Side-chain replacements in a nanobody against a DUF1896 family protein

The surface that this nanobody covers on its target, a DUF1896 family protein, is mostly helical and mixes hydrophobic and aromatic side chains with charged and polar ones. All structures and binding outcomes here are computed predictions, and none comes from an assay.

Target sequence: MEAILQQKLHDYIVSHNPELLLKLQENFSLTTYISDKVAVTMAMVKSLIQEGRTPYDIEELALQEMTAELRPSKFLYLKNILEEEFPDEYNKFSEAGVLTYELVNLIDACQEIFQNAEFSEANEDNRFLRYAVIAQVHDYLL

Starting nanobody: QVQLQESGGGLVQPGGSLRLSCAASGTISNLFRQGWYRQAPGKERELVASIYGNGSTIYAESVEGRFTISRDNVKNTLYLQMNSLKPEDTAMYYCRDAPHGSWGQGTQVTVSS

Numbering is sequential along each chain, without an antibody numbering scheme. Target residues are labeled as such, and all others belong to the nanobody. Initially, CDR1 reaches target L22, E26, E102, N105, D108 and Y140, CDR2 lies against target residues from F93 to E102, and CDR3 meets target N105, D108 and Y140. Each mutant is built on and compared with the incumbent, the best design so far.

1. For R to P at position 33, the prediction is that binding goes down. In CDR1, R33 forms a salt bridge with target E102, a hydrogen bond to target Y140 and a backbone hydrogen bond to target N105. Proline lacks both the charge and a backbone NH, and the mutant cannot be placed reliably on the target.

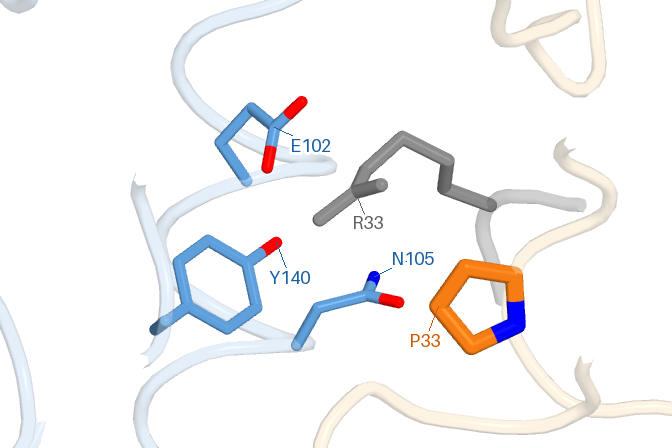
R to P at position 33 near target E102, N105 and Y140, with the old side chain gray, the new one orange and target residues blue. Only one of the repeated predictions is pictured each time, with dashes for its possible hydrogen bonds; some don't hold up in repeat predictions, and the text doesn't count them.

2. With F to G at position 32 and S to D at position 56, the predicted hold on the target loosens greatly. F32 in CDR1 rests against target N105 and D108, while S56 in CDR2 only grazes target A96 and V98. No dependable pose emerges. Removing the ring or putting a charge beside nonpolar residues could each be responsible.

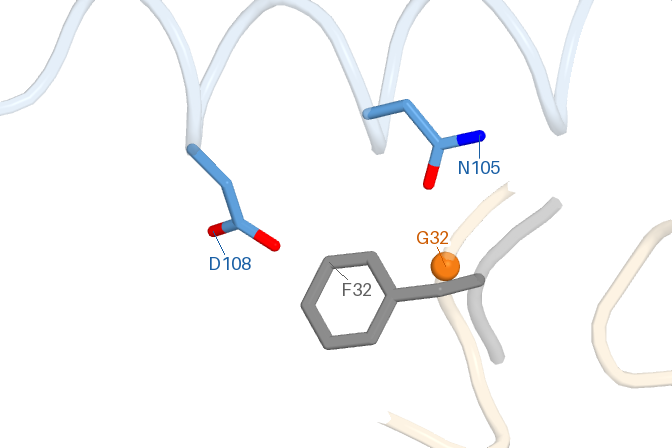
F to G at position 32, with target N105 and D108.

3. With L to V at position 31 and Y to I at position 52 installed, the nanobody is expected to be an inferior binder. L31 in CDR1 touches target L22. Y52 in CDR2 lies against target V98, Y101 and E102 and hydrogen-bonds to the glutamate. Valine has less reach, isoleucine cannot make that bond, and the binding position becomes uncertain.

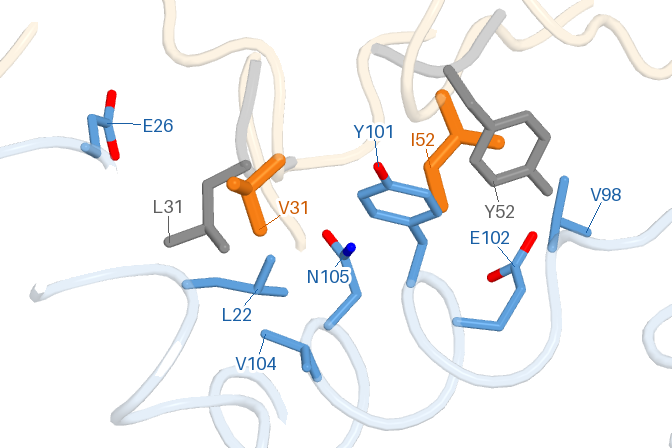
The replacements at positions 31 and 52, with target L22, V98, Y101 and E102.

4. For P to A at position 99, the computed call is that binding goes up. P99 in CDR3 lies against target N105 and Y140, whereas alanine makes no lasting contact. Neighboring A98 now meets target N105, and H100 loses its packing and hydrogen bond with target D108. These contacts do not explain the gain, though the loop may settle more easily without proline. This mutant becomes the incumbent.

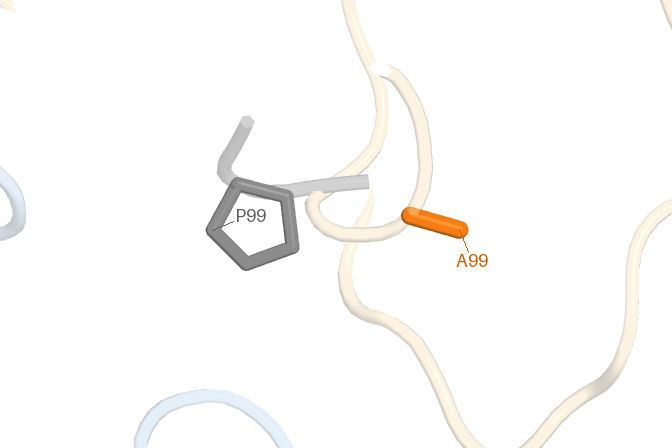
P to A at position 99, with no target residue near enough to draw.

5. With L to Q at position 31 and Y to D at position 52, the modeled grip weakens sharply. L31 contacts target L22 and, through its backbone, target N105. Glutamine makes this position polar, while aspartate puts a negative charge where Y52 bonds to target E102. Repulsion may contribute to the lack of a credible pose.

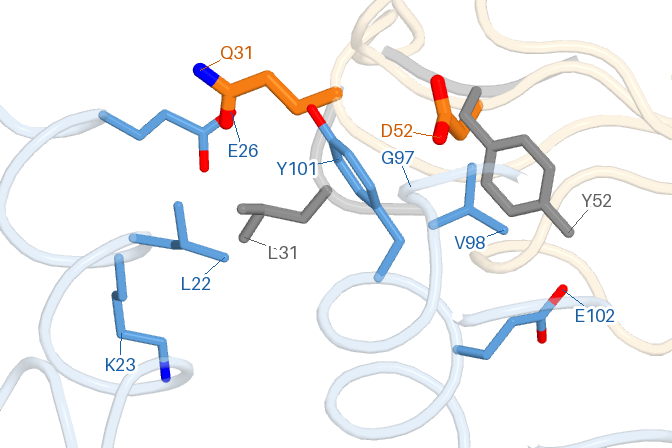
The replacements at positions 31 and 52, with target L22, Y101 and E102.

6. With F to L at position 32 and A to I at position 98 in place, a far poorer binder is predicted. Both original residues touch target N105, and F32 also covers target D108. Losing a flat ring or crowding the asparagine with isoleucine might explain why no reliable complex is found.

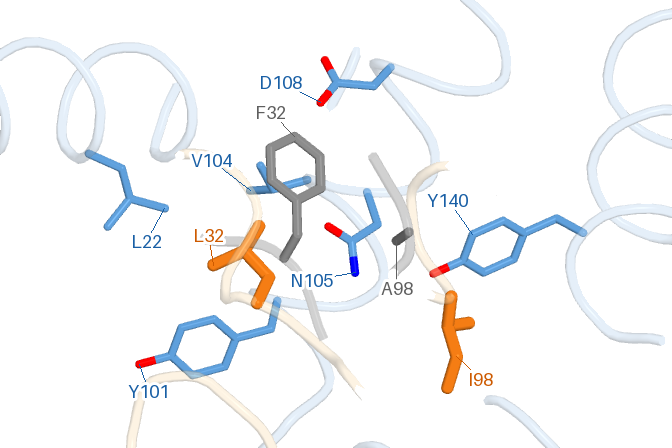
The replacements at positions 32 and 98, with target N105 and D108.

7. For R to T at position 33, predicted binding falls steeply, and the pose is unresolved. Threonine keeps a normal backbone but is too short and uncharged to reproduce the links to target E102 and Y140. This suggests that the earlier result with proline reflects more than backbone strain.

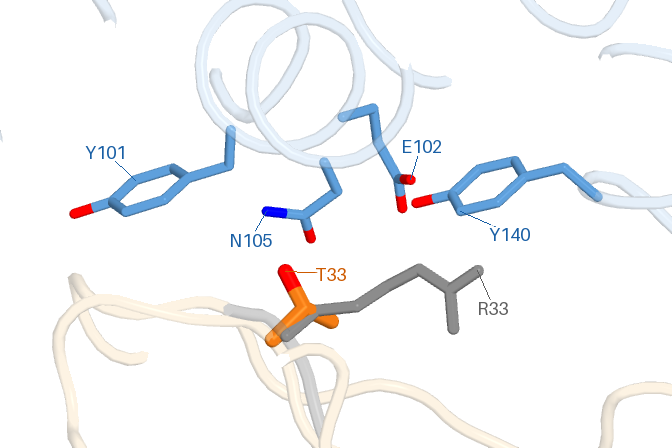
R to T at position 33, with target E102, N105 and Y140.

8. With Y to F at position 52 and S to R at position 56, the computed hold loosens greatly. Phenylalanine keeps the ring but lacks the hydroxyl that bonds to target E102. Arginine adds bulk and charge beside target A96 and V98. No convincing pose results, and the two effects cannot be separated.

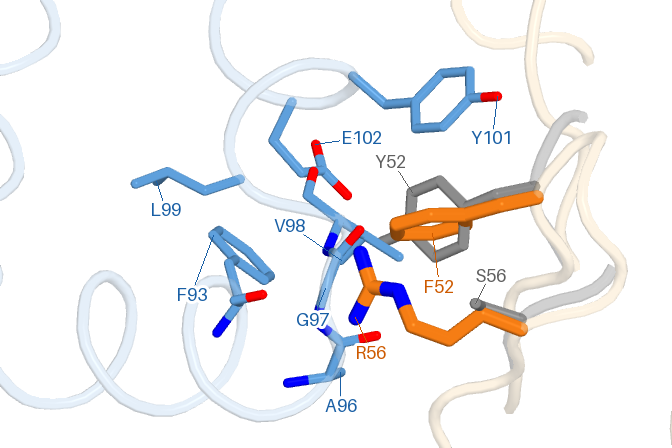
The replacements at positions 52 and 56, with target A96, V98, Y101 and E102.

9. With F to L at position 32 and N to W at position 54 installed, the nanobody is expected to bind far less well. N54 in CDR2 nestles against target Y101 and bonds to it through the backbone. Tryptophan may be too large here, but leucine also removes the ring from target N105 and D108. The placement is unreliable.

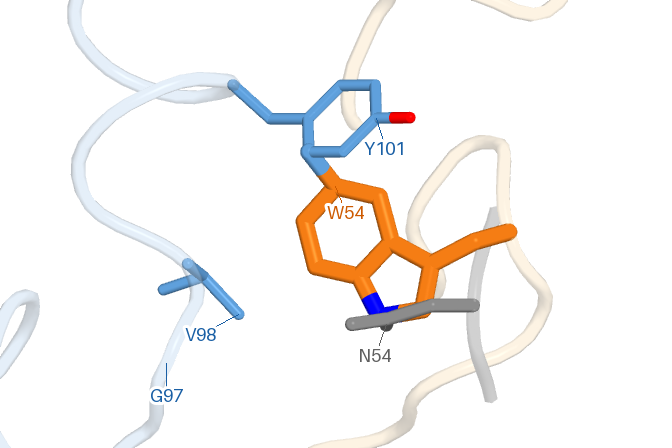
N to W at position 54, with target G97, V98 and Y101.

10. For L to Y at position 31 and F to S at position 32, the forecast is that binding drops heavily. The pair adds bulk beside target L22 and strips it from target N105 and D108. With no trustworthy pose, it appears that a ring at one position does not make up for losing its neighbor's.

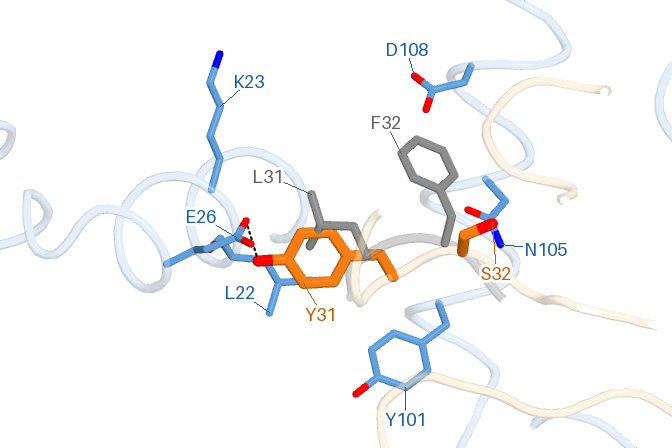
The replacements at positions 31 and 32, with target L22, N105 and D108.

11. With F to Y at position 32 and S to N at position 56, the predicted hold tightens. Y32 still lies against target D108 and adds a hydrogen bond to it, though packing on target N105 lapses. N56 turns a glancing contact into a hydrogen bond with the backbone of target A96. N54 gains one to the backbone of target G97, while I58 in CDR2 loses touch with target K92. The new bonds plausibly account for the gain, and both replacements enter the incumbent.

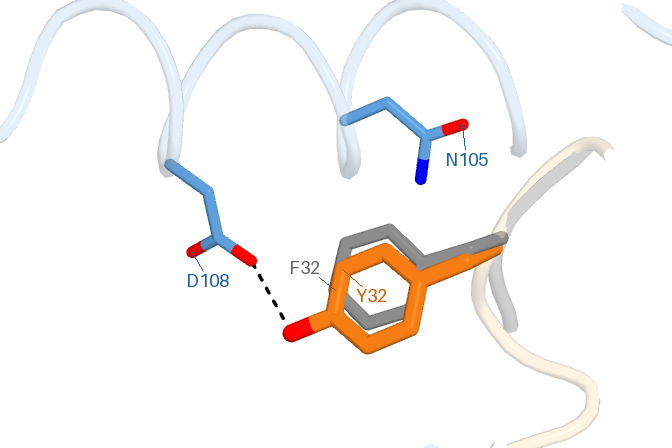
F to Y at position 32, with target N105 and D108.

12. With R to L at position 33 and A to Q at position 98 in place, the model indicates a far inferior binder. Leucine cannot pair with target E102 or bond to target Y140, and glutamine needs more room than alanine beside target N105. Either could leave the mutant without a well-defined pose.

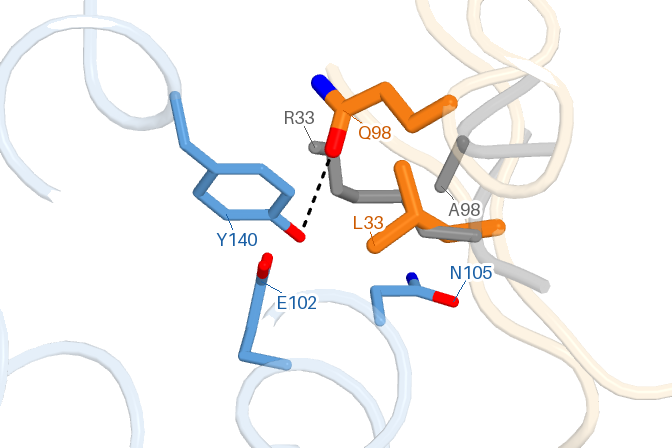
The replacements at positions 33 and 98, with target E102, N105 and Y140.

13. For R to G at position 33 and G to S at position 53, computed binding goes far down, and no clear placement survives. G53 in CDR2 only brushes target Y101, and serine might disturb the loop. Losing the salt bridge to target E102 could suffice, given the single replacements at position 33.

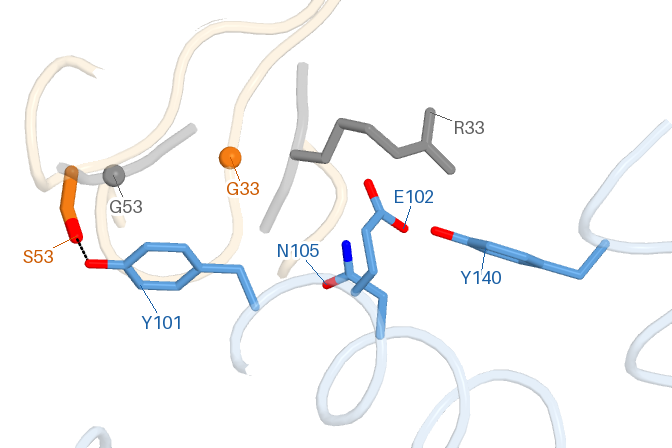
The replacements at positions 33 and 53, with target Y101, E102 and Y140.

14. With L to I at position 31 and I to L at position 58, the modeled grip strengthens. I31 keeps the contacts with target L22 and K23 and the backbone bond to target N105, and also reaches target E26. L58 retains target F93 and A96 and adds target K92. Shifting a branch point preserves size and hydrophobicity, so the gain probably reflects a closer fit at one or both sites. The pair is carried forward.

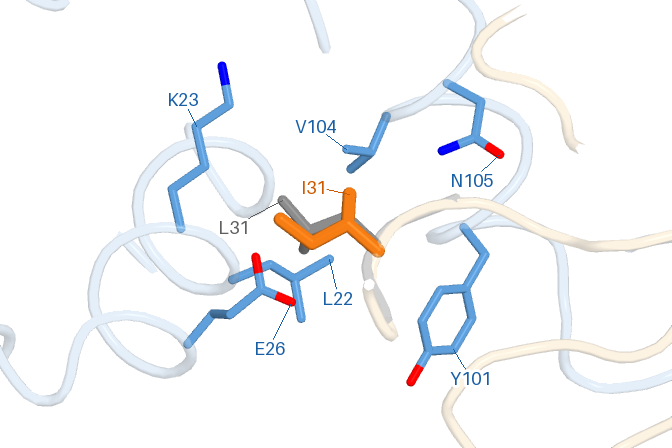
L to I at position 31, with target L22, K23, E26 and N105.

15. With Y to L at position 52 installed, the nanobody is predicted to be a much weaker binder, with no secure pose. Leucine offers neither a broad ring for target V98 and Y101 nor a hydroxyl for target E102. This lone replacement suggests that hydrophobicity is not enough here.

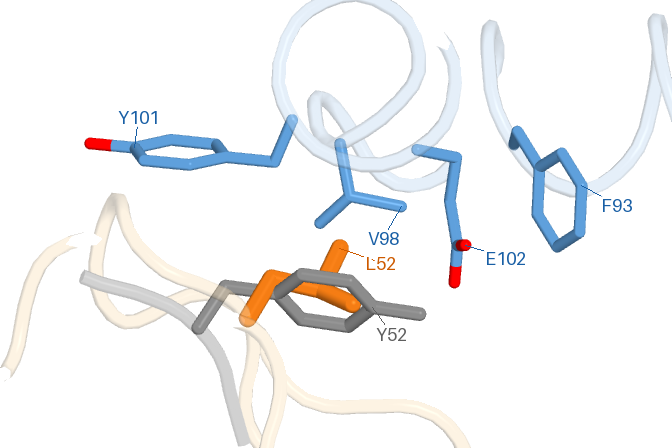
Y to L at position 52, with target V98, Y101 and E102.

16. For R to S at position 33 and Y to D at position 52, the prediction is a steep decline in binding. Target E102 loses both its salt bridge and its tyrosine partner, and is offered a like charge instead. This probably explains why the complex cannot be modeled reliably.

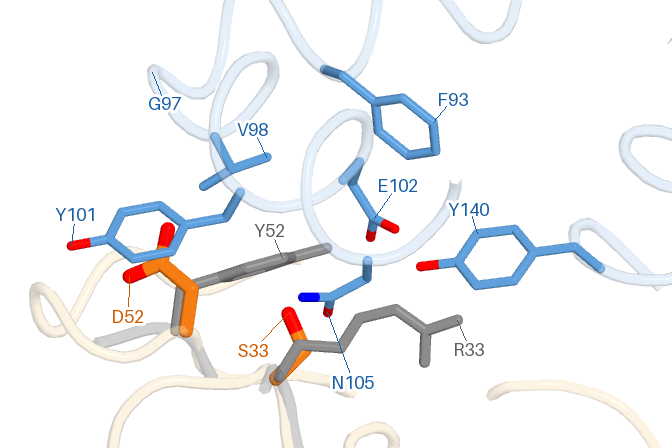
The replacements at positions 33 and 52, with target Y101, E102 and N105.

17. With Y to V at position 52 and N to F at position 54, the expected hold slackens greatly, and the pose is in doubt. Neither new side chain can form hydrogen bonds, whereas the originals bond to target E102 and the backbone of target G97. A ring at position 54 apparently cannot stand in for the tyrosine.

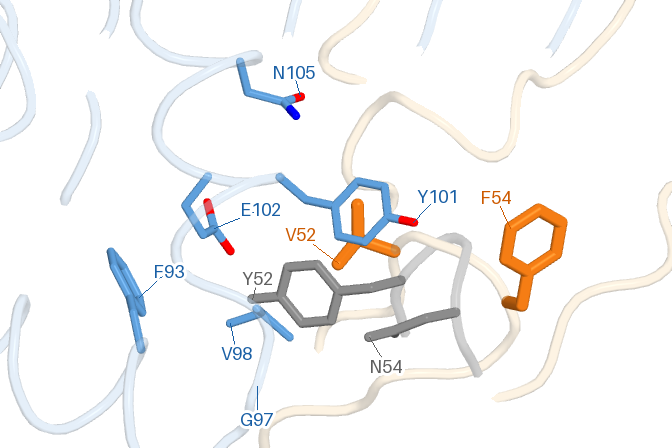
The replacements at positions 52 and 54, with target G97, V98, Y101 and E102.

18. With N to Y at position 30 and N to L at position 56 in place, a far inferior binder is predicted. In CDR1, Y30 preserves the backbone bond to target E26. L56 trades the hydrogen bond to target A96 for packing against target G97 and V98, and N54 loses its bond to target G97. The lost bonds are a likely cause, although a cost from Y30 cannot be excluded.

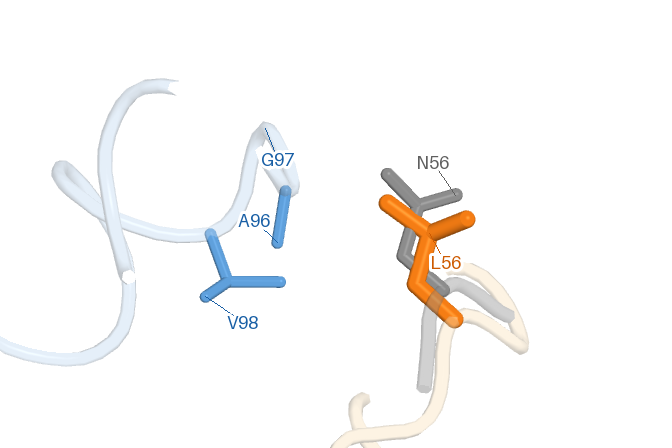
N to L at position 56, with target A96, G97 and V98.

The best design is mutant 14, which carries I31, Y32, N56, L58 and A99. It is predicted to bind far better than the starting nanobody, with moderate confidence in the modeled interface.

Final nanobody: QVQLQESGGGLVQPGGSLRLSCAASGTISNIYRQGWYRQAPGKERELVASIYGNGNTLYAESVEGRFTISRDNVKNTLYLQMNSLKPEDTAMYYCRDAAHGSWGQGTQVTVSS

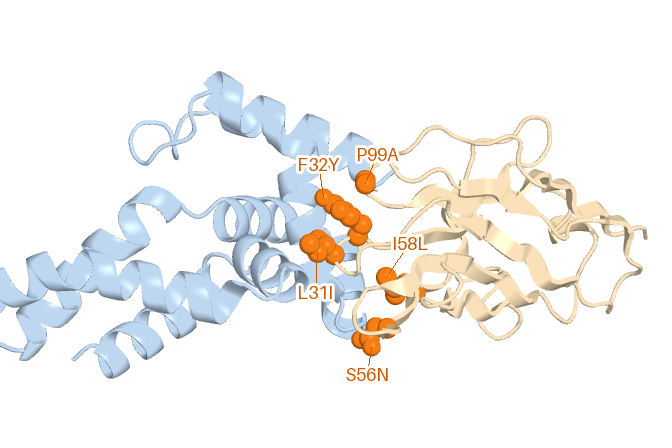
The final complex, with the target pale blue, the nanobody pale orange and side chains that differ from the start as orange spheres.

Against this target, the predictions favor a core of R33 and Y52, which give target E102 a positive charge and a hydroxyl while the ring covers target V98 and Y101. Every mutant altering either residue fares worse, and single replacements show a cost at each.

Around this core, they favor tyrosine at position 32 for target D108 and asparagines at positions 54 and 56 for the target backbone at G97 and A96. Medium-sized aliphatic side chains suit the flanks, with I31 against target L22, K23 and E26, and L58 against target K92, F93 and A96. These preferences rest on paired replacements and are less certain individually. In CDR3, alanine is preferred to proline at position 99, and A98 fits beside target N105.

The predictions argue against a negative charge near target E102, nonaromatic residues at position 32, added bulk at positions 54 and 98, and exchanging the hydrogen bonds of CDR2 for hydrophobic contact.